Fitting a helical minibinder to a nitroreductase

A binder for this site on an actinomycete nitroreductase had to suit two kinds of chemistry at once. Aromatic and aliphatic side chains offered surface to bury, but among them lay arginines and glutamates, which are costly to cover without a polar partner. All structures and outcomes described here came from computational prediction, and real binding may differ.

Target sequence: MNLSPAHLGARLLQDRRSARAPIWLFRHGLGWLFGGRVLLLEHVGRKSGEPRFVCLELVERPEPDALVIVSGFGRRAQWYRNLEAEPRCHVSIGTRRRVPALARFLSAEESAETLGRYATEHPRAWQQLRGVIEEAVGHEVAGLPMVRLDLLPERT

The starting binder was 71 residues long, with two helices: QDPFMKELAKLIYELIKRLAEILKRLRDVGDGDPEVRPRLIREAFAIADQLWIFFIMYLQRSQEQDDDDDQ

Its first helix lay against target Val132 and the target's N-terminal region, while the second made most of the contacts, from target Arg124 and Arg37 past Phe73 to Gln78. Each trial was made from the running best and compared with it.

The first trial paired Phe4Met with Ala20Gly and was predicted to stabilize the complex. In the first helix, binder Met4 kept the phenylalanine's contacts with target Val132, Ile133 and Ala136 and also reached Phe73, perhaps because a flexible chain fitted this hydrophobic patch better than a ring. Gly20 gave up only a marginal contact with target Pro5. The pair, whose effects could not be separated, became the running best.

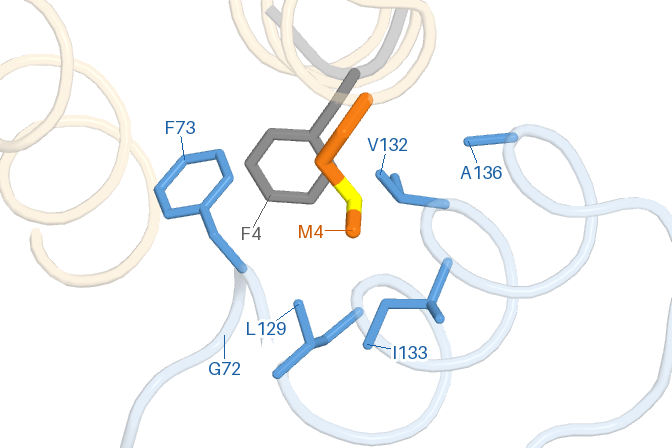
Phe4Met near target Phe73, Val132, Ile133 and Ala136, with the old side chain in gray, the new in orange and target residues in blue. Here and below, any dashes link polar atoms that lie close in one sampled model; the description keeps to bonds found in a majority of the models.

Met5Tyr, Gln65Ile and Asp66Glu together were computed to be strongly unfavorable, and the binder could no longer be placed reliably. Binder Met5 had rested against target Phe73, Asp66 had formed a salt bridge with target Arg16, and Gln65 had lacked a steady partner. A bulky tyrosine may have crowded Phe73, but no single cause could be identified.

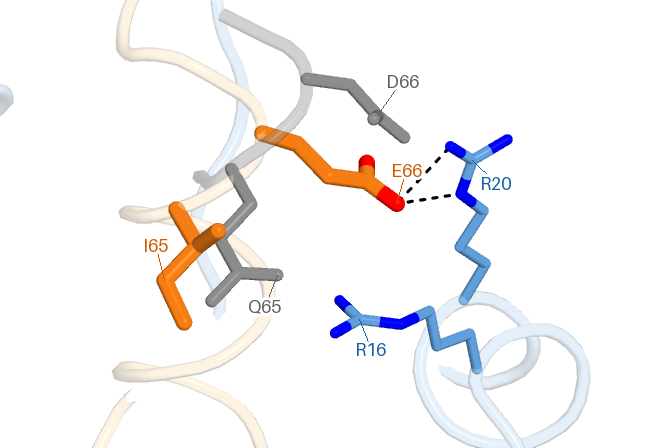
Asp66Glu and Gln65Ile, with target Arg16 and Arg20.

Ile53Ser, in the second helix, left the modelled interaction essentially unchanged and was not kept. The isoleucine had lain against target Glu57 and His122, whereas the serine hydrogen-bonded to target Arg37 and Glu57. A hydroxyl suited these charged neighbors, but binder Asp49 lost its hydrogen bond to target His122, and the gains and losses may have cancelled.

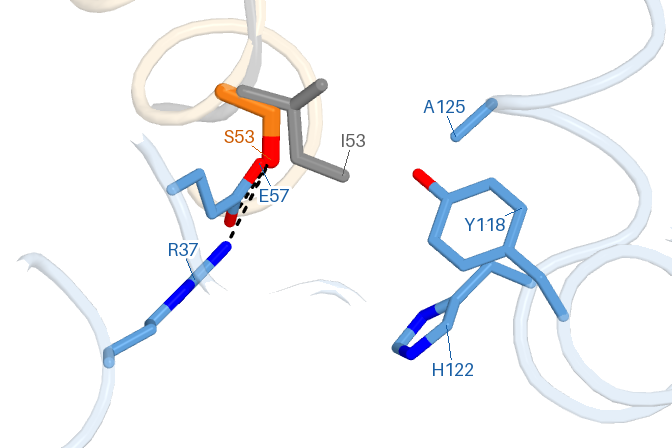
Ile53Ser among target Arg37, Glu57, Tyr118, His122 and Ala125.

With Glu7Gln and Arg61Thr, the modelled interaction got weaker. Binder Gln7 removed a like-charge pairing with target Glu135, and Thr61 still touched target Phe73, so the local contacts did not explain the decline. Elsewhere some contacts formed, while binder Met5, Ile56 and Gln60 lost theirs with target Phe73, Leu56 and Val54, respectively.

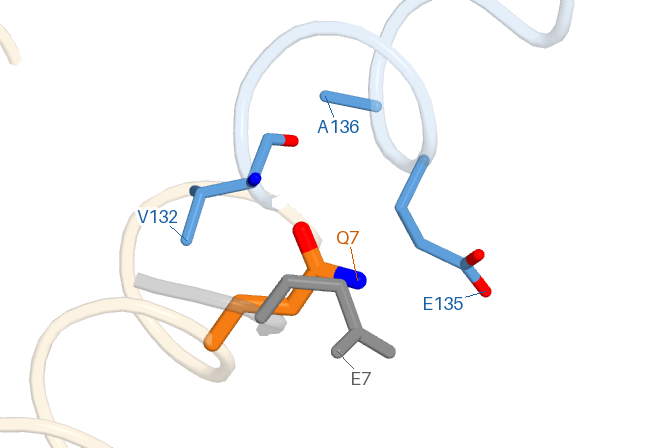
Glu7Gln beside target Val132, Glu135 and Ala136.

Asp69Glu and Asp70Asn, near the binder's C-terminus, made no appreciable difference to predicted binding and were not retained. The aspartates had formed salt bridges with target Arg46, Arg52 and Arg81, and their replacements made almost no contact. That this cost so little suggested that those bridges contributed little.

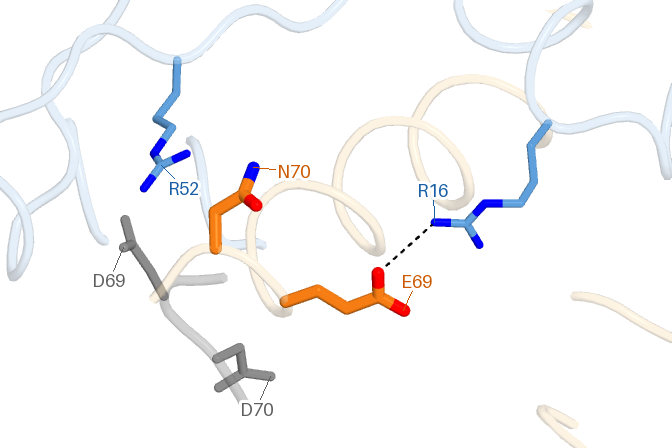
Asp69Glu and Asp70Asn with target Arg16 and Arg52, the old binder overlaid on the new pose.

The next trial combined Ile56Ala, Gln60Glu and Gln65Ile and was predicted to boost binding. Binder Ala56 withdrew from target Val38 and Leu56 but still met Glu57. Glu60 stayed against target Leu56 and Phe73 and gained a hydrogen bond to Trp79, whose indole NH is a natural partner for a carboxylate. Ile65 had no steady contact. The new bond and reduced bulk were plausible contributors, though neither was tested alone, and all three substitutions entered the running best.

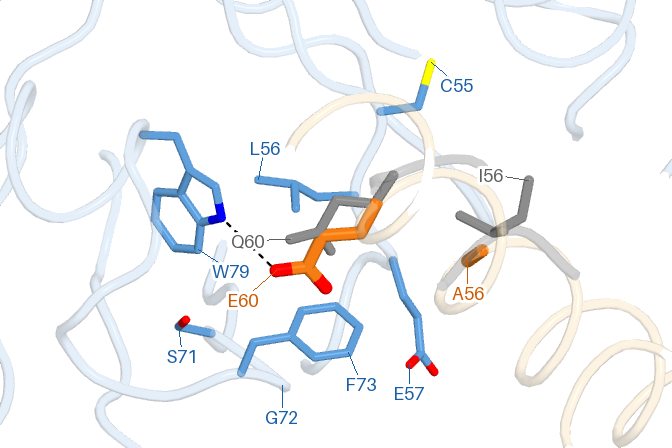
Gln60Glu and Ile56Ala near target Leu56, Glu57, Phe73 and Trp79.

Glu7Lys, Ile53Val and Glu60Phe were predicted to destabilize the complex severely, leaving no dependable model of it. Binder Glu7 had touched target Val132, and Ile53 had met target Glu57, His122 and Ala125. Phenylalanine at binder position 60 could not accept the hydrogen bond from target Trp79, one possible cause among the three changes.

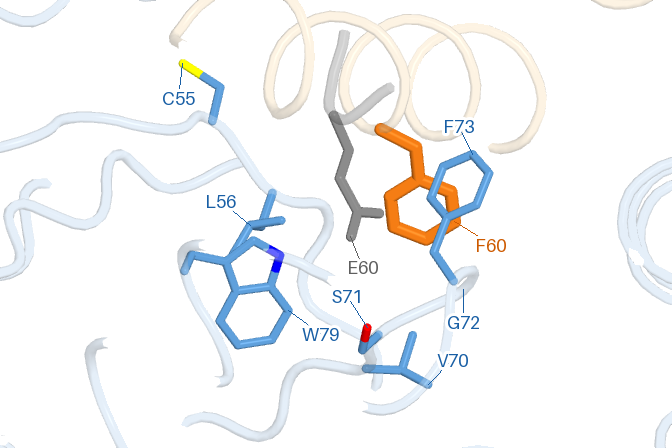
Glu60Phe near target Leu56, Phe73 and Trp79.

When Ile16Val was paired with Glu60Ile, the modelled interaction became far weaker and the binder's position uncertain. The first substitution shortened a side chain that had touched target Pro5 and Ala6. The second again removed the acceptor for target Trp79, hinting that this partly hydrophobic pocket needed a polar group.

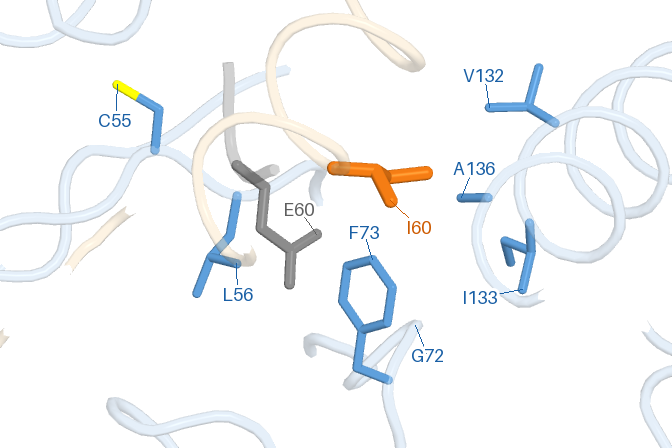
Glu60Ile with target Cys55, Leu56, Gly72 and Phe73.

Ile16Val, Phe54Gly and Glu64Ser were predicted to diminish binding. Binder Val16 lost touch with the target, and Gly54 left target Gln128 and Leu129 largely uncovered by that position; glycine also tends to loosen a helix. Ser64 lost the glutamate's hydrogen bonds to the backbone of target Gln78 and Trp79. Any of these could have mattered, but the milder decline with Val16 present pointed toward Glu60Ile in the preceding trial.

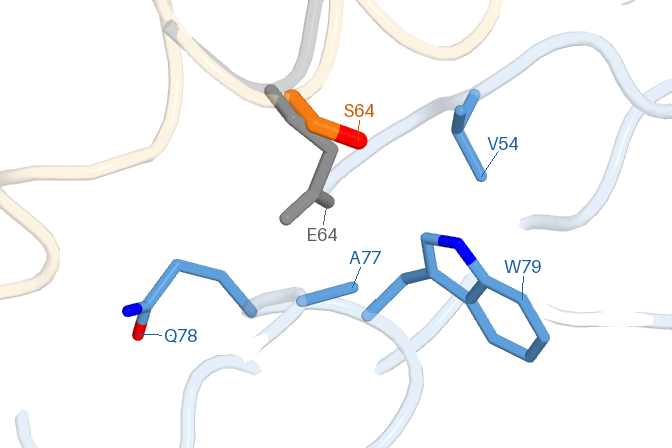
Glu64Ser near target Val54, Ala77, Gln78 and Trp79.

The combination of Gln50Leu, Arg61Gln and Glu64Arg was computed to be highly unfavorable, with no trustworthy placement of the binder. Binder Gln50 had lain against target Arg124 and Ala125, and Arg61 against target Phe73. Arginine at binder position 64 could not accept backbone hydrogen bonds as glutamate had, a reasonable but unproven explanation.

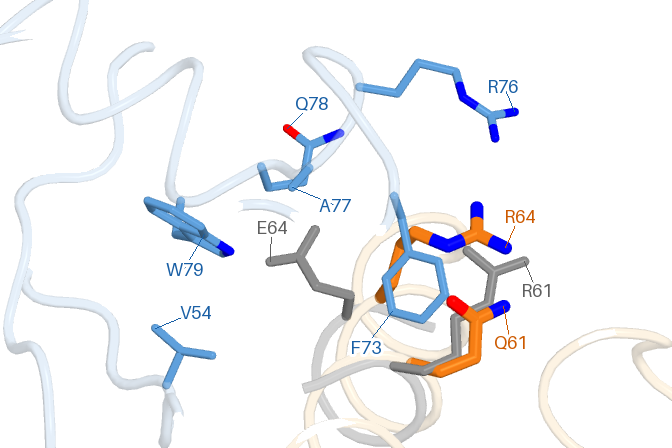
Glu64Arg and Arg61Gln near target Phe73, Ala77, Gln78 and Trp79.

Ile53Ser, tried alone on the current running best, was predicted to stabilize the complex and was carried forward. In place of the isoleucine's contacts with target Glu57, His122 and Ala125, the serine hydrogen-bonded to target Arg37, Glu57 and now Tyr118, with no losses elsewhere. The same substitution had earlier been neutral, so the intervening changes, perhaps Ala56 one turn away, may have let the hydroxyl settle into this polar cluster.

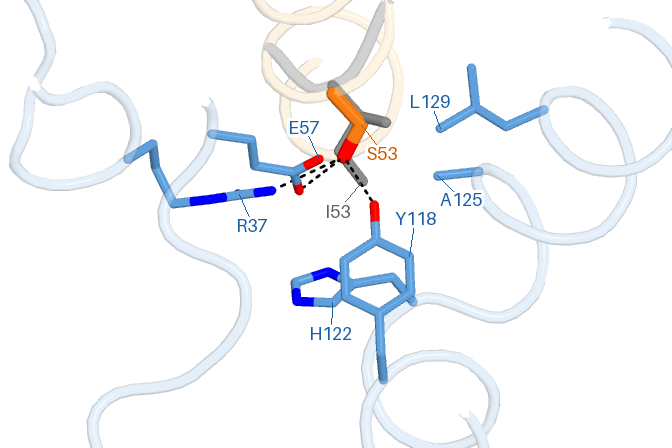
Ile53Ser with target Arg37, Glu57, Tyr118 and His122.

Glu43Asp, Glu60Tyr and Gln63Asn were predicted to diminish binding sharply. The shorter binder Asp43 lost the salt bridge to target Arg124, and Asn63 lost the hydrogen bonds to the backbone of target Ala19 and Cys55. Tyr60 hydrogen-bonded to target Ser71 instead of Trp79, and neighboring binder Glu64 lost its bond to the Trp79 backbone. Poor reach and excess bulk could both have contributed.

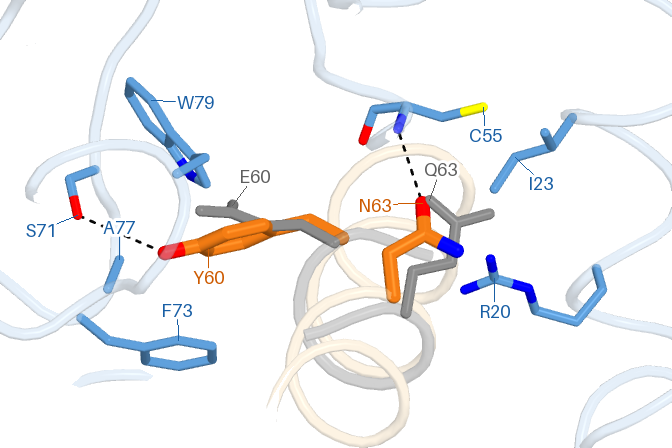
Glu60Tyr and Gln63Asn near target Ile23, Cys55, Ser71, Phe73 and Trp79.

Under Asp49Ser and Gln63Met, the modelled interaction weakened. Binder Ser49 hydrogen-bonded to target Arg37 and His122 but could not supply the salt bridge to Arg37. Met63 added contact with target Phe53 while giving up the glutamine's backbone hydrogen bonds. The extra nonpolar contact apparently did not repay the polar losses.

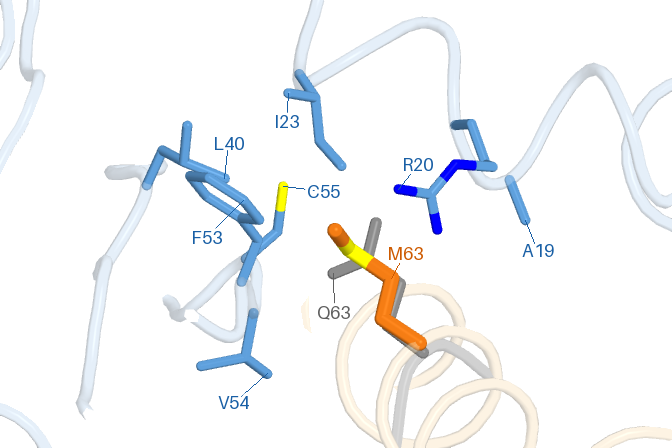
Gln63Met near target Ala19, Ile23, Phe53, Val54 and Cys55.

Glu7Gln, Ser62Ala and Asp68Arg were computed to be favorable and joined the running best. Binder Gln7 sat against target Val132 and hydrogen-bonded to Glu135, which an amide can approach without repulsion, although this substitution had also been part of an unfavorable pair. Ala62, like the serine, only grazed target Ala19, and Arg68 made firmer contact with target Gln78. Binder Asp66 gained a salt bridge to target Arg20, while Gln63 lost its backbone hydrogen bonds, suggesting that they were dispensable.

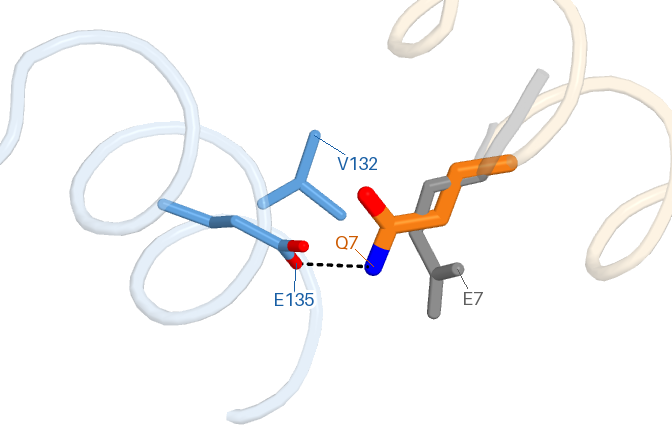
Glu7Gln beside target Val132 and Glu135.

Asp49Glu by itself was predicted to destabilize the complex. The glutamate kept the salt bridge to target Arg37 but lost both the hydrogen bond and the close contact with His122. Serine had offered hydrogen bonds without charge, and glutamate offered charge with extra length, so aspartate seemed to be the side chain that satisfied both partners.

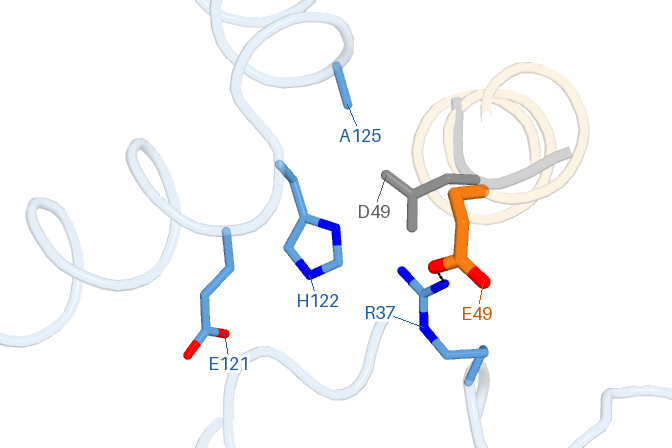
Asp49Glu near target Arg37, Glu121 and His122.

Asp49Ile, Glu64Ile and Asp67Ser made the modelled interaction much weaker, and no reliable arrangement emerged. They removed the binder carboxylates that had engaged target Arg37 and His122, the Gln78 backbone, and Arg52, respectively. Stranding several polar groups at once was probably costly, though the shares were unknown.

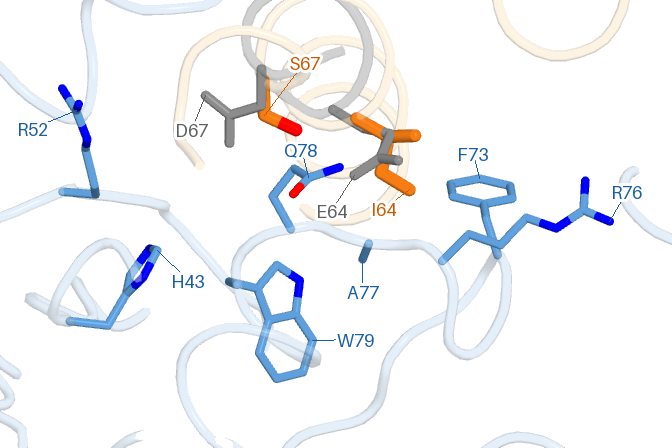
Glu64Ile and Asp67Ser near target Arg52, Ala77, Gln78 and Trp79.

Tyr13Ile, Lys17Asp and Asp66Glu were computed to be about neutral, and the running best stood. Binder positions 13 and 17 had by now lost steady contact with the target; Ile13 reached target Ala6 and Ala10, while Asp17 only brushed Ala6. Glu66 kept the salt bridge to target Arg20 but lost that to Arg16, implying some latitude at these peripheral positions.

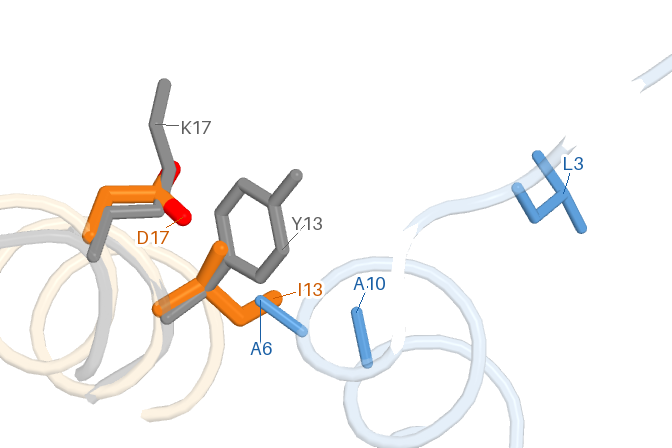
Tyr13Ile and Lys17Asp near target Leu3, Ala6 and Ala10.

The best design overall was the one completed by Glu7Gln, Ser62Ala and Asp68Arg, which also carried Phe4Met, Ala20Gly, Ile53Ser, Ile56Ala, Gln60Glu and Gln65Ile. It was predicted to bind far better than the start, with a confidently modelled interface.

Its sequence: QDPMMKQLAKLIYELIKRLGEILKRLRDVGDGDPEVRPRLIREAFAIADQLWSFFAMYLERAQEIDDRDDQ

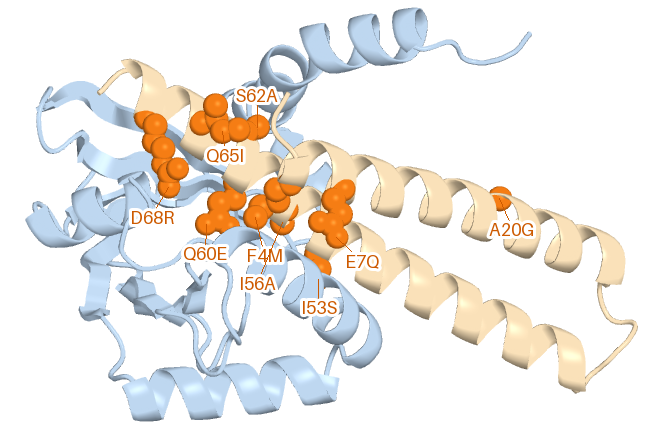
The whole final complex, with the target in pale blue, the binder in pale orange and side chains that differ from the start as orange spheres.

The predictions favored a second helix that set well-sized polar groups among hydrophobic contacts. The clearest evidence, from single substitutions, was for aspartate at binder position 49, serving target Arg37 and His122, and, depending on context, serine at 53, serving target Arg37, Glu57 and Tyr118. Combined substitutions supported glutamate at 60 for target Trp79, glutamate at 64 for the target's Gln78 backbone, and a small residue at 56. Binder Met4, Trp52, Phe54 and Met57 covered the nonpolar surface around target Phe34, Phe73, Leu129, Val132 and Ile133, while binder Glu43, Asp66 and Asp67 paired with outlying arginines. The predictions argued against lengthening binder Asp49 and, less directly, against removing its charge, placing aromatic or branched hydrophobic residues at 60, or stripping away the side chains that held positions 54 and 64 to the target.